# A minibinder against a bacterial cytoplasmic protein

Target, a bacterial cytoplasmic protein or possibly one domain of it: MTNDPLSPDHGFMLDLVHTRMPFGRYAGRRLIDLPEPYLVWFAGQGFPEGRLGRMLQSVYEIKVNGLEHLLEPLRNVKKE

Starting design, a minibinder of 90 residues: MSLAEKLAKLLREKLEEMIKTGLQGASGKLSFEDIDIQMFIFLDFDDEGKVSLYITFKTKNGVLEYVLNDVPISELDEKLKEIAEDVLSQ

Backbone model:
């Protein structure tokens, strides 16, 4: 279970839940609330290099694998 | 022309190319002096005078990321020059 590639550590998961899109049509919306078709567009272009790109790819993978329920408890966890 | 001005011009030309290909968003890649660059643009269809831009620069020292939101086209040259100067000062 600890080696599951779809199970990032909790610090990264908190970042995914609390990070907001910094630009574009959905600027200000939580990454986890981005529409799946928008994330599919990024996947088709190639996700950006860097931290934002890694987070977008993770959200995309979570959504396409039906794992969004794992993020719901984290929405209200206070970020340090 | 300085290196920063050359980079800024290259970014501006690529951005113009990308704007011509899409109504809402486009992406592109280019290289400059061993720096790999990705650009993502989003255009507000209801406000054609503004651009939102996400650029990454993959350098030998790591990845640099820059964000511009709702920037008027008239300000792009100055903003891209500032980014280019910052990138090259790393």
């Amino acid at each position: 279970m600890t080696n599951d590639p779809l199970s990032p550590d909790h610090g990264f998961m908190l970042d995914l839940v609390h990070t907001r899109m910094p630009f574009g049509r959905y600027a200000g919306r939580r990454l986890i609330d981005l529409p799946e078709p928008y994330l599919v567009w990024f996947a088709g272009q190639g996700f950006p290099e860097g931290r934002l790109g890694r987070m977008l790819q993770s959200v995309y993978e979570i959504k396409v694998n039906g794992l969004e329920h794992l993020l719901e408890p984290l929405r209200n966890v206070k970020k340090e | 022309m300085s290196l920063a001005e050359k980079l800024a011009k290259l970014l501006r030309e690529k951005l113009e190319e990308m704007i011509k290909t899409g109504l809402q968003g486009a992406s592109g890649k280019l290289s400059f002096e061993d720096i790999d660059i990705q650009m993502f643009i989003f255009l507000d269809f209801d406000d054609e005078g503004k651009v939102s831009l996400y650029i990454t620069f993959k350098t030998k020292n790591g990845v640099l990321e820059y964000v511009l939101n709702d920037v008027p086209i008239s300000e792009l040259d100055e903003k891209l020059k500032e980014i280019a100067e910052d990138v090259l000062s790393q």

The site on the target comprised helical residues Y38, W41, F42, Q45 and L52, and two stretches of loop, P22 to R25 and G46 to G50. The binder faced it mainly with side chains from four β-strands. All structures and changes in binding described here were predicted by computation, and none was measured.

## The strands and the aromatic patch

The first candidate carried G25M in the binder's first strand, where the glycine had only grazed target W41. The replacement was predicted to be detrimental to binding relative to the starting design. No reliable bound pose emerged, so there were no new contacts to explain the result.

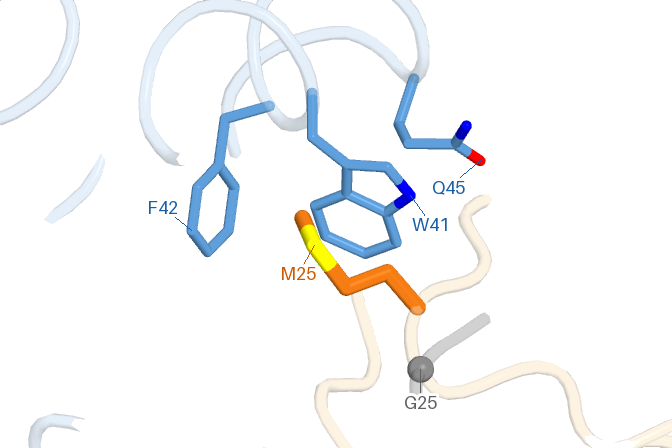
G25M laid onto the earlier pose near target W41, F42 and Q45, with the old residue in gray, the new one in orange and the target's residues in blue. Here and below, any dashes link polar atoms that lie close in one sampled model; the text goes by what most predictions agree on, which may be fewer bonds.

Q38L and F42W came together in the second strand. Binder Q38 had hydrogen-bonded to the backbone of target E49, and binder F42 had rested against target F23, Y38, W41 and F42. Following these replacements, the binder was expected to bind less tightly. Its placement was uncertain. Leucine's side chain cannot form the hydrogen bond, and tryptophan may have crowded the aromatic patch, but the effects could not be separated.

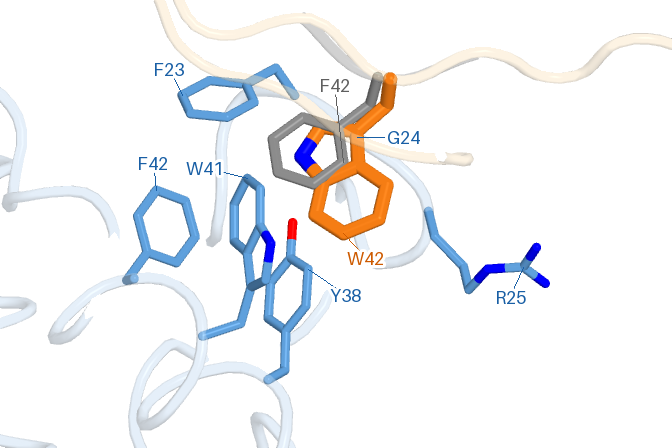
Binder F42W beside target F23, Y38, W41 and F42.

Y54S altered a third-strand tyrosine that had packed against target F23, P48 and L52. Predicted affinity turned out lower, and the complex could not be modelled with confidence. Serine was probably too small and polar to cover those hydrophobic residues.

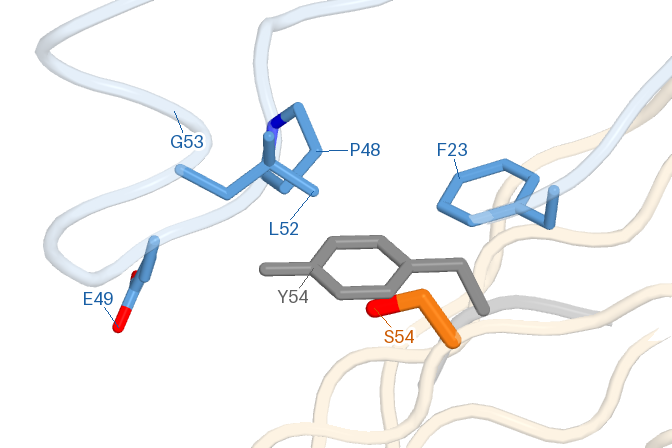
Y54S near target F23, P48 and L52.

The next candidate paired F42L with Y54Q, replacing the binder rings that had met the target's aromatic patch and its P48 and L52. The pair was judged likely to harm binding. No dependable pose was found. A smaller side chain at 42 and a polar one at 54 may each have reduced hydrophobic burial.

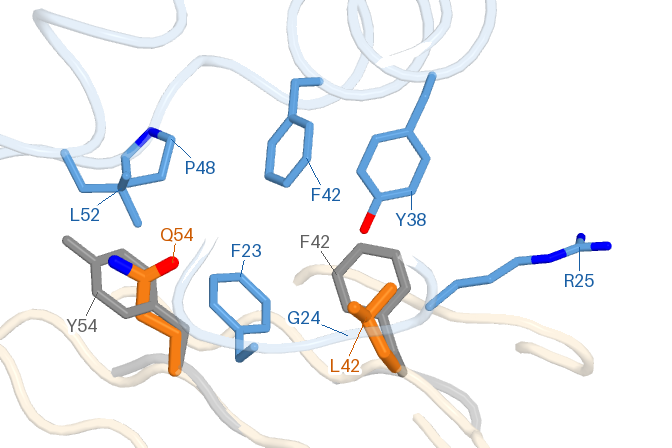
F42L and Y54Q laid onto the earlier pose, with target F23, Y38, F42, P48 and L52.

N69I changed a binder loop residue that had hydrogen-bonded to the backbone of target P22 and leaned on F23. This binder was predicted to hold the target less tightly. Its position remained unresolved, but losing the amide, and with it the hydrogen bond, was a plausible cause.

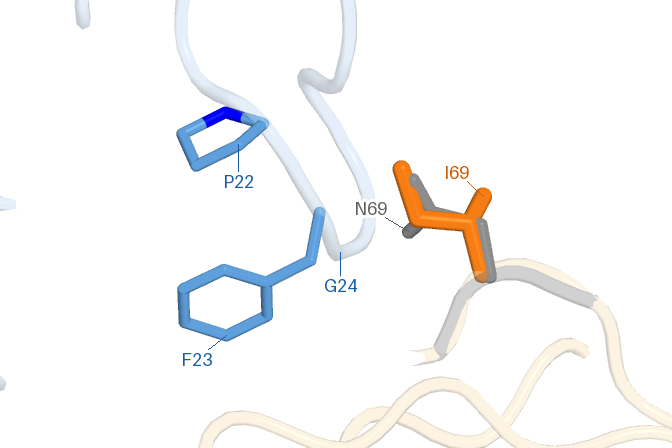
N69I laid onto the earlier pose beside target P22, F23 and G24.

F40H, L53F and E65M were tried together. Binder F40 had packed against target W41, F42 and P48, L53 had brushed F23, and E65 had touched G50 while hydrogen-bonding to the backbone of R51. Computed affinity came out lower, without a trustworthy pose. A more polar ring at 40 or the missing carboxylate at 65 could have contributed, though no replacement was isolated.

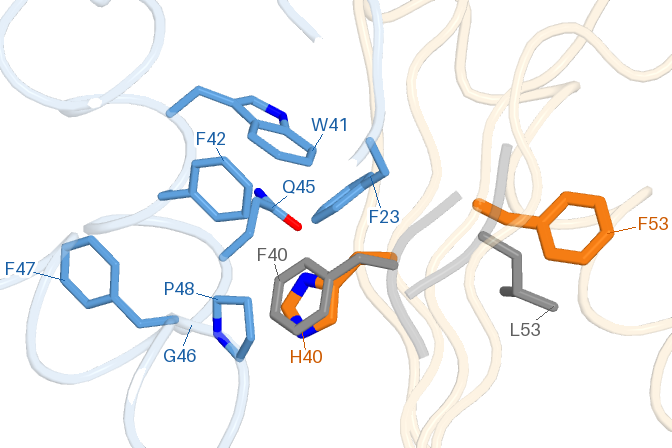
F40H and L53F near target F23, W41, F42 and P48.

Another candidate combined F40M, at the same ring facing target W41, F42 and P48, with T56N, whose threonine had made marginal contact with target P48 and E49. The combination was likely detrimental to binding, according to the prediction. Again the pose was uncertain. Flexible methionine may have filled the space less well than phenylalanine, but T56N could also have been responsible.

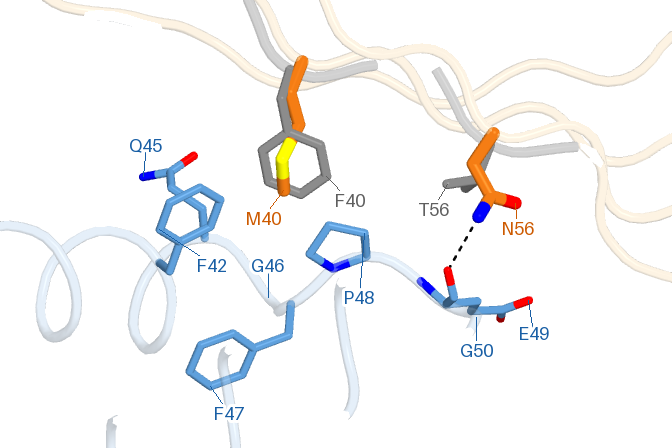
F40M and T56N near target F42, P48 and E49.

## The first strand and the rim of the site

T21E, Q24D and G25M were introduced as a group. Binder T21, in the first helix, had no steady target contact, while Q24 in the following loop had just reached target R25, and G25 had grazed W41. The resulting binder was predicted to bind far more tightly, and it became the best design so far, with all three replacements carried forward.

Binder D24 formed a salt bridge with target R25, M25 packed against target Y38 and W41, and E21 stayed clear of the interface. Binder Q38 gained a hydrogen bond to the backbone of target F47, T56 settled against E49, and binder F42 traded target F23, Y38 and W41 for R25. Since G25M alone had been unfavorable, the charge pair may have secured a pose in which methionine could pack, although Q24D was never tested by itself.

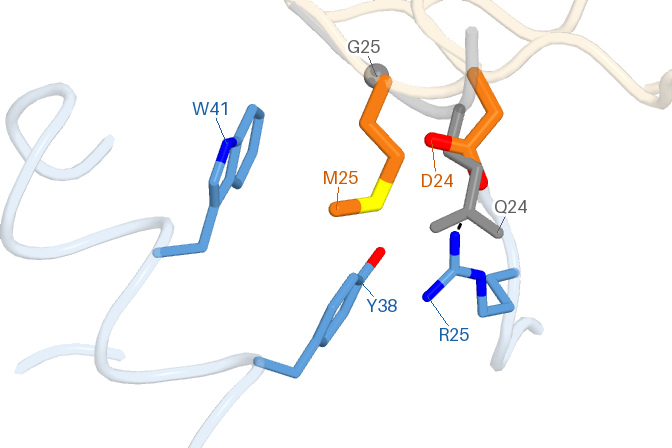
Q24D and G25M with target R25, Y38 and W41.

S27P replaced a first-strand serine that had both hydrogen-bonded to and packed against target Q45. Predicted affinity turned out far lower than for the best design so far, and no convincing pose was obtained. Proline lacks both the hydroxyl and the backbone NH, so it probably cost the hydrogen bond and may have distorted the strand.

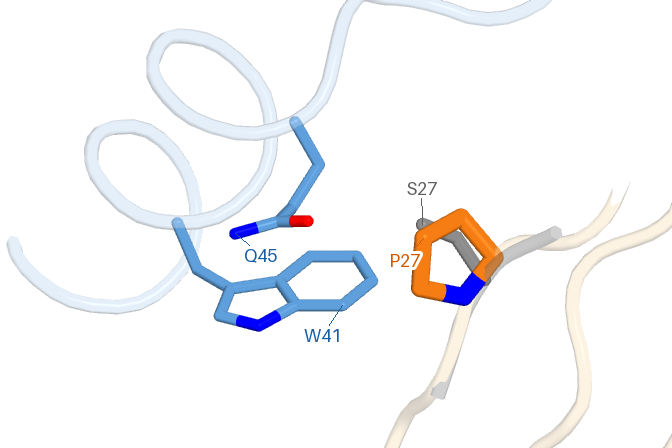
S27P beside target W41 and Q45.

V67T changed a fourth-strand valine that had rested on target P22. The replacement was predicted to be unfavorable for binding. Threonine only skimmed target P22 and F23, and binder Q38 lost its hydrogen bond to F47 and its packing on P48. A hydroxyl in place of a methyl group presumably suited this nonpolar spot less well.

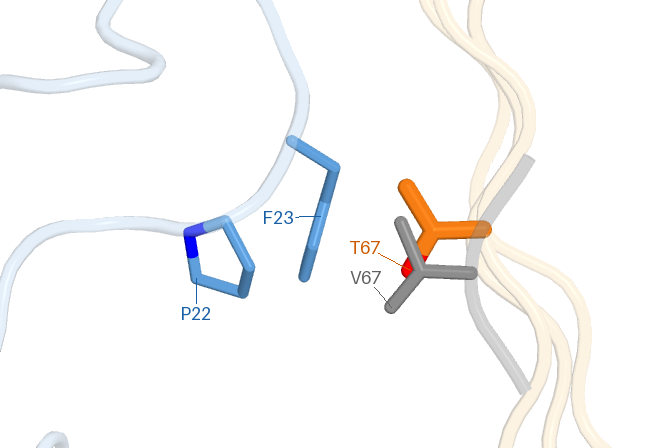
V67T next to target P22 and F23.

S52D came with D77A. Binder S52, in the third strand, had lightly touched target G24, and D77, in the second helix, had no lasting contact. This candidate was expected to bind about as tightly as the best design so far, and neither replacement was kept. Binder D52 packed on target G24 and hydrogen-bonded to its backbone, while A77 remained out of contact. Binder F42 returned from target R25 to F23, Y38 and W41, but F40 lost F23 and T56 lost E49. The gains and losses may have cancelled.

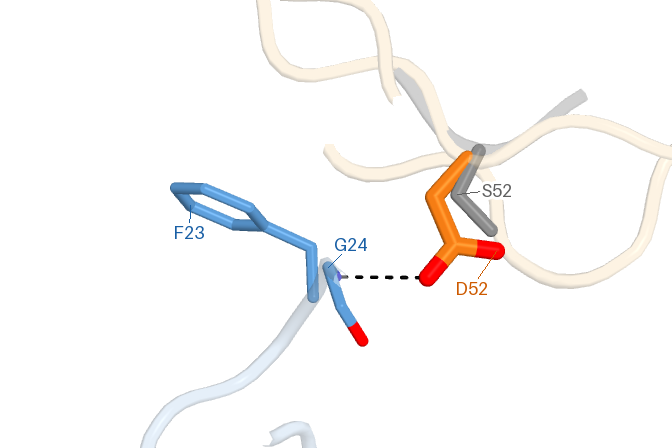
S52D beside target F23 and G24.

K29P and Q38E followed. Binder K29, in the first strand, had grazed target Q45, and Q38 had hydrogen-bonded to the backbone of F47 and E49 while packing on P48. Modelled affinity fell sharply, and the binder could not be placed reliably. Glutamate cannot donate hydrogen bonds as glutamine does and might have been repelled by target E49, while proline might have disrupted the strand.

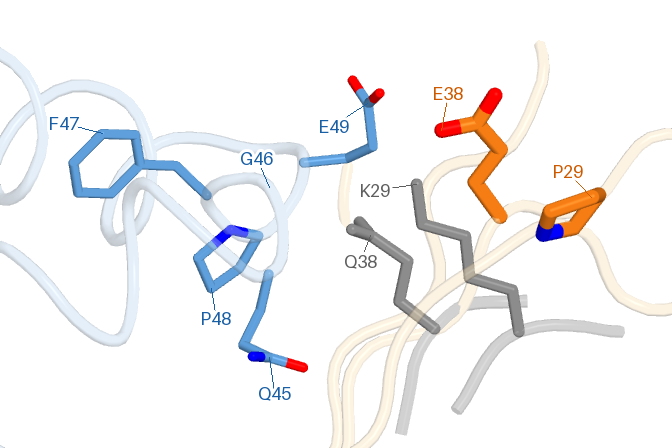
Q38E and K29P laid onto the earlier pose, along target Q45 to E49.

## The helix and loops behind the contact face

R12K exchanged one basic residue for another in the binder's first helix, where the arginine had no steady target contact. It was predicted to be detrimental to binding. The lysine also stayed away from the target, yet binder Q38 lost its hydrogen bond to target F47. The contacts did not explain this distant effect.

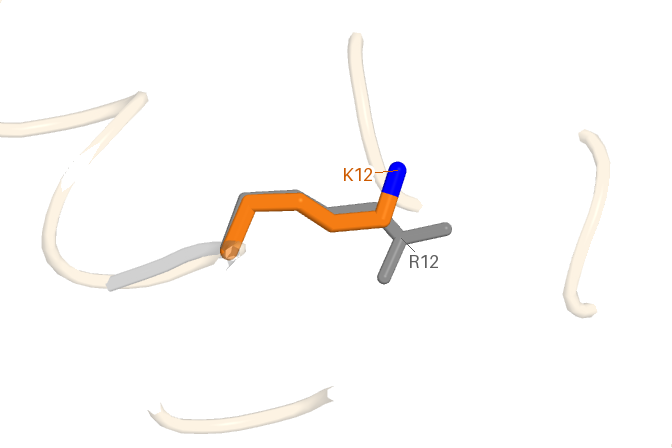
R12K, with no target residue close enough to be drawn.

M25Q was paired with F45P. Binder M25 had packed against target Y38 and W41, whereas F45 lay in a binder loop without stable target contact. Following these replacements, the binder was predicted to bind more tightly, and both were carried forward in the new best design so far. Q25 kept the packing on both rings, P45 made no steady contact, and binder T56 lost target E49. The contacts offered no clear reason for the gain. Glutamine may have suited a partly exposed position, or proline may have stiffened the loop.

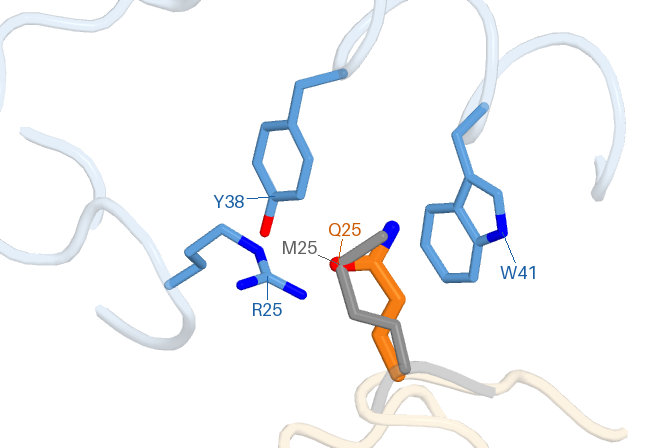
M25Q with target R25, Y38 and W41.

## Across the sheet, from target P22 to L52

S27P and V67T were then combined, replacing the binder serine bonded to target Q45 and the valine lying on target P22. Predicted affinity turned out far lower. P27 still touched Q45 but made no hydrogen bond, and the salt bridge between binder D24 and target R25 disappeared. T67 packed against target P22 and F23, and T56 regained E49, which apparently did not make up for the lost polar links.

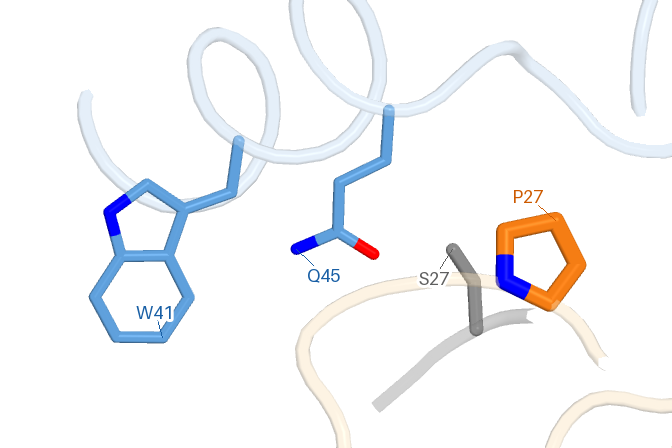
S27P near target W41 and Q45.

The next candidate carried F42A and V63L. Binder F42 had lain against target G24 and R25, and V63, in the fourth strand, against E49 and G50. The pair was computed to be detrimental to binding. A42 hardly reached its former partners, and L63 kept only E49. Binder V67 gained target F23 and N69 gained a hydrogen bond to the G24 backbone, but the D24 salt bridge and the bond from E65 to target R51 were lost. Removing the ring may have left target R25 unsupported, though V63L could have shared the blame.

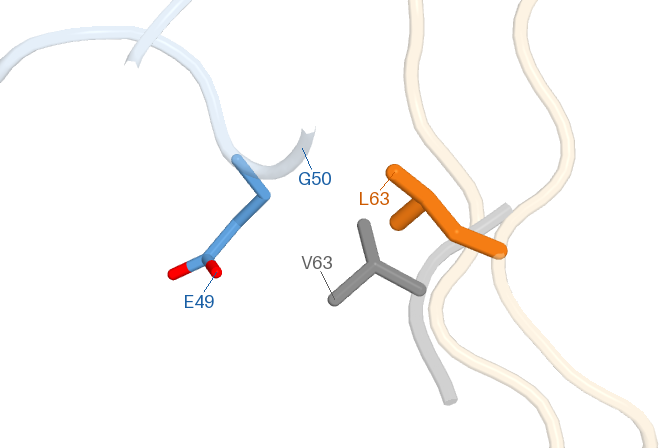
V63L beside target E49 and G50.

Y54L replaced the binder tyrosine that had packed against target F23, P48 and L52. The binder was expected to bind more tightly, and this candidate became the best design so far. Leucine kept all three contacts. Binder S52 and V67 now also packed on target F23, while N69 no longer did. Taken with Y54S, this suggested that the position needed hydrophobic bulk but no ring, and that leucine's compact shape let its neighbors close in.

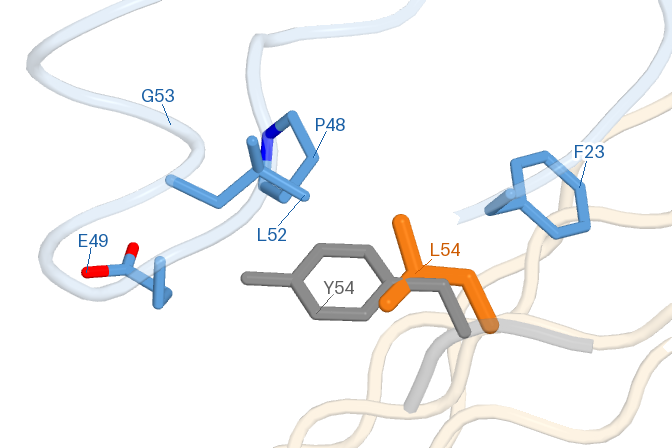
Y54L among target F23, P48 and L52.

S27L, Q38R and L54K were made at once. Binder S27 had bonded to target Q45, Q38 to the backbone of G46, F47 and E49, and L54 had packed on F23, P48 and L52. Computed affinity came out far lower, with no credible pose. Leucine lacked the hydroxyl, arginine may have been too long for the loop, and lysine would have put a charge in a hydrophobic pocket. Their separate shares were unknown.

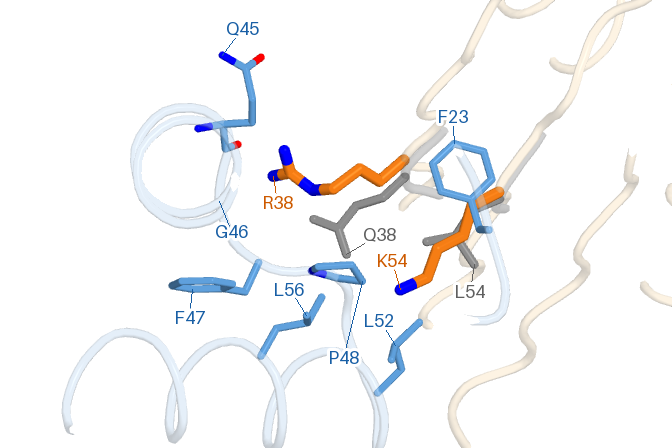
Q38R and L54K laid onto the earlier pose, with target F23, G46, F47, P48 and L52.

Q25M and S27P changed the binder glutamine lying on target Y38 and W41 and the serine bonded to target Q45. Together they were predicted to be strongly detrimental to binding. M25 kept both aromatic contacts, P27 packed against target W41 and Q45, and binder F42 gained target F23, but the hydrogen bond to Q45 was gone. Proline was the likelier cause, since every candidate containing S27P had fared far worse.

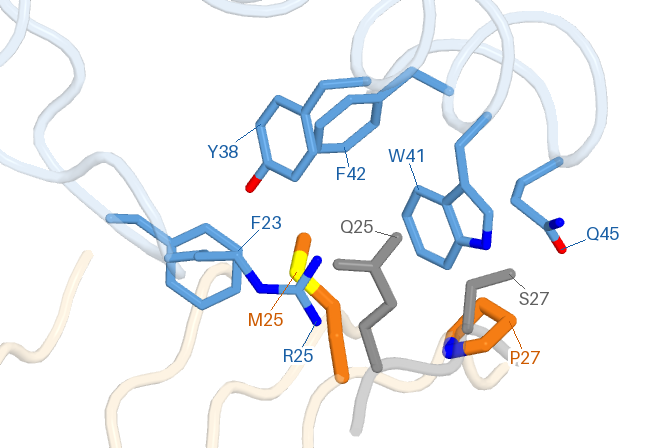
Q25M and S27P near target Y38, W41 and Q45.

## The complex as a whole

The best design overall was the Y54L candidate, which differed from the start by T21E, Q24D, G25Q, F45P and Y54L. It was predicted to bind far better than the starting design, with a confidently modelled interface.

Final design: MSLAEKLAKLLREKLEEMIKEGLDQASGKLSFEDIDIQMFIFLDPDDEGKVSLLITFKTKNGVLEYVLNDVPISELDEKLKEIAEDVLSQ

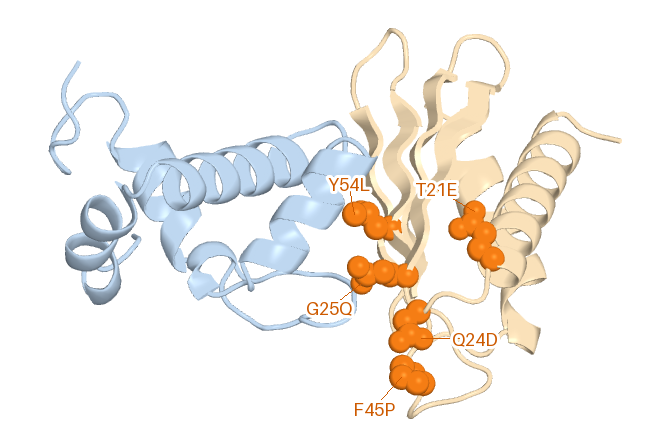
The whole final complex, with the target in pale blue, the binder in pale orange and the side chains that differ from the start as orange spheres.

The predictions favored a hydrophobic center on the binder: phenylalanine at 40 against target F23, W41, F42 and P48, leucine at 54 against F23, P48 and L52, and valine at 67 against P22 and F23. Binder F42 covered target G24 and R25, and V63 covered E49 and G50. A long, uncharged side chain at binder position 25 lay well on target Y38 and W41, at least with aspartate beside it.

Around that center, the predictions favored specific polar partners: binder D24 for target R25, S27 for Q45, Q38 for the backbone of G46, F47 and E49, and N69 for the backbone of P22. They argued most clearly against proline at binder position 27, and also against a small or polar residue at 54, threonine at 67 and isoleucine at 69. Replacements at binder positions 38, 40 and 42 appeared only in unfavorable combinations, so the case for keeping those residues was suggestive but less direct.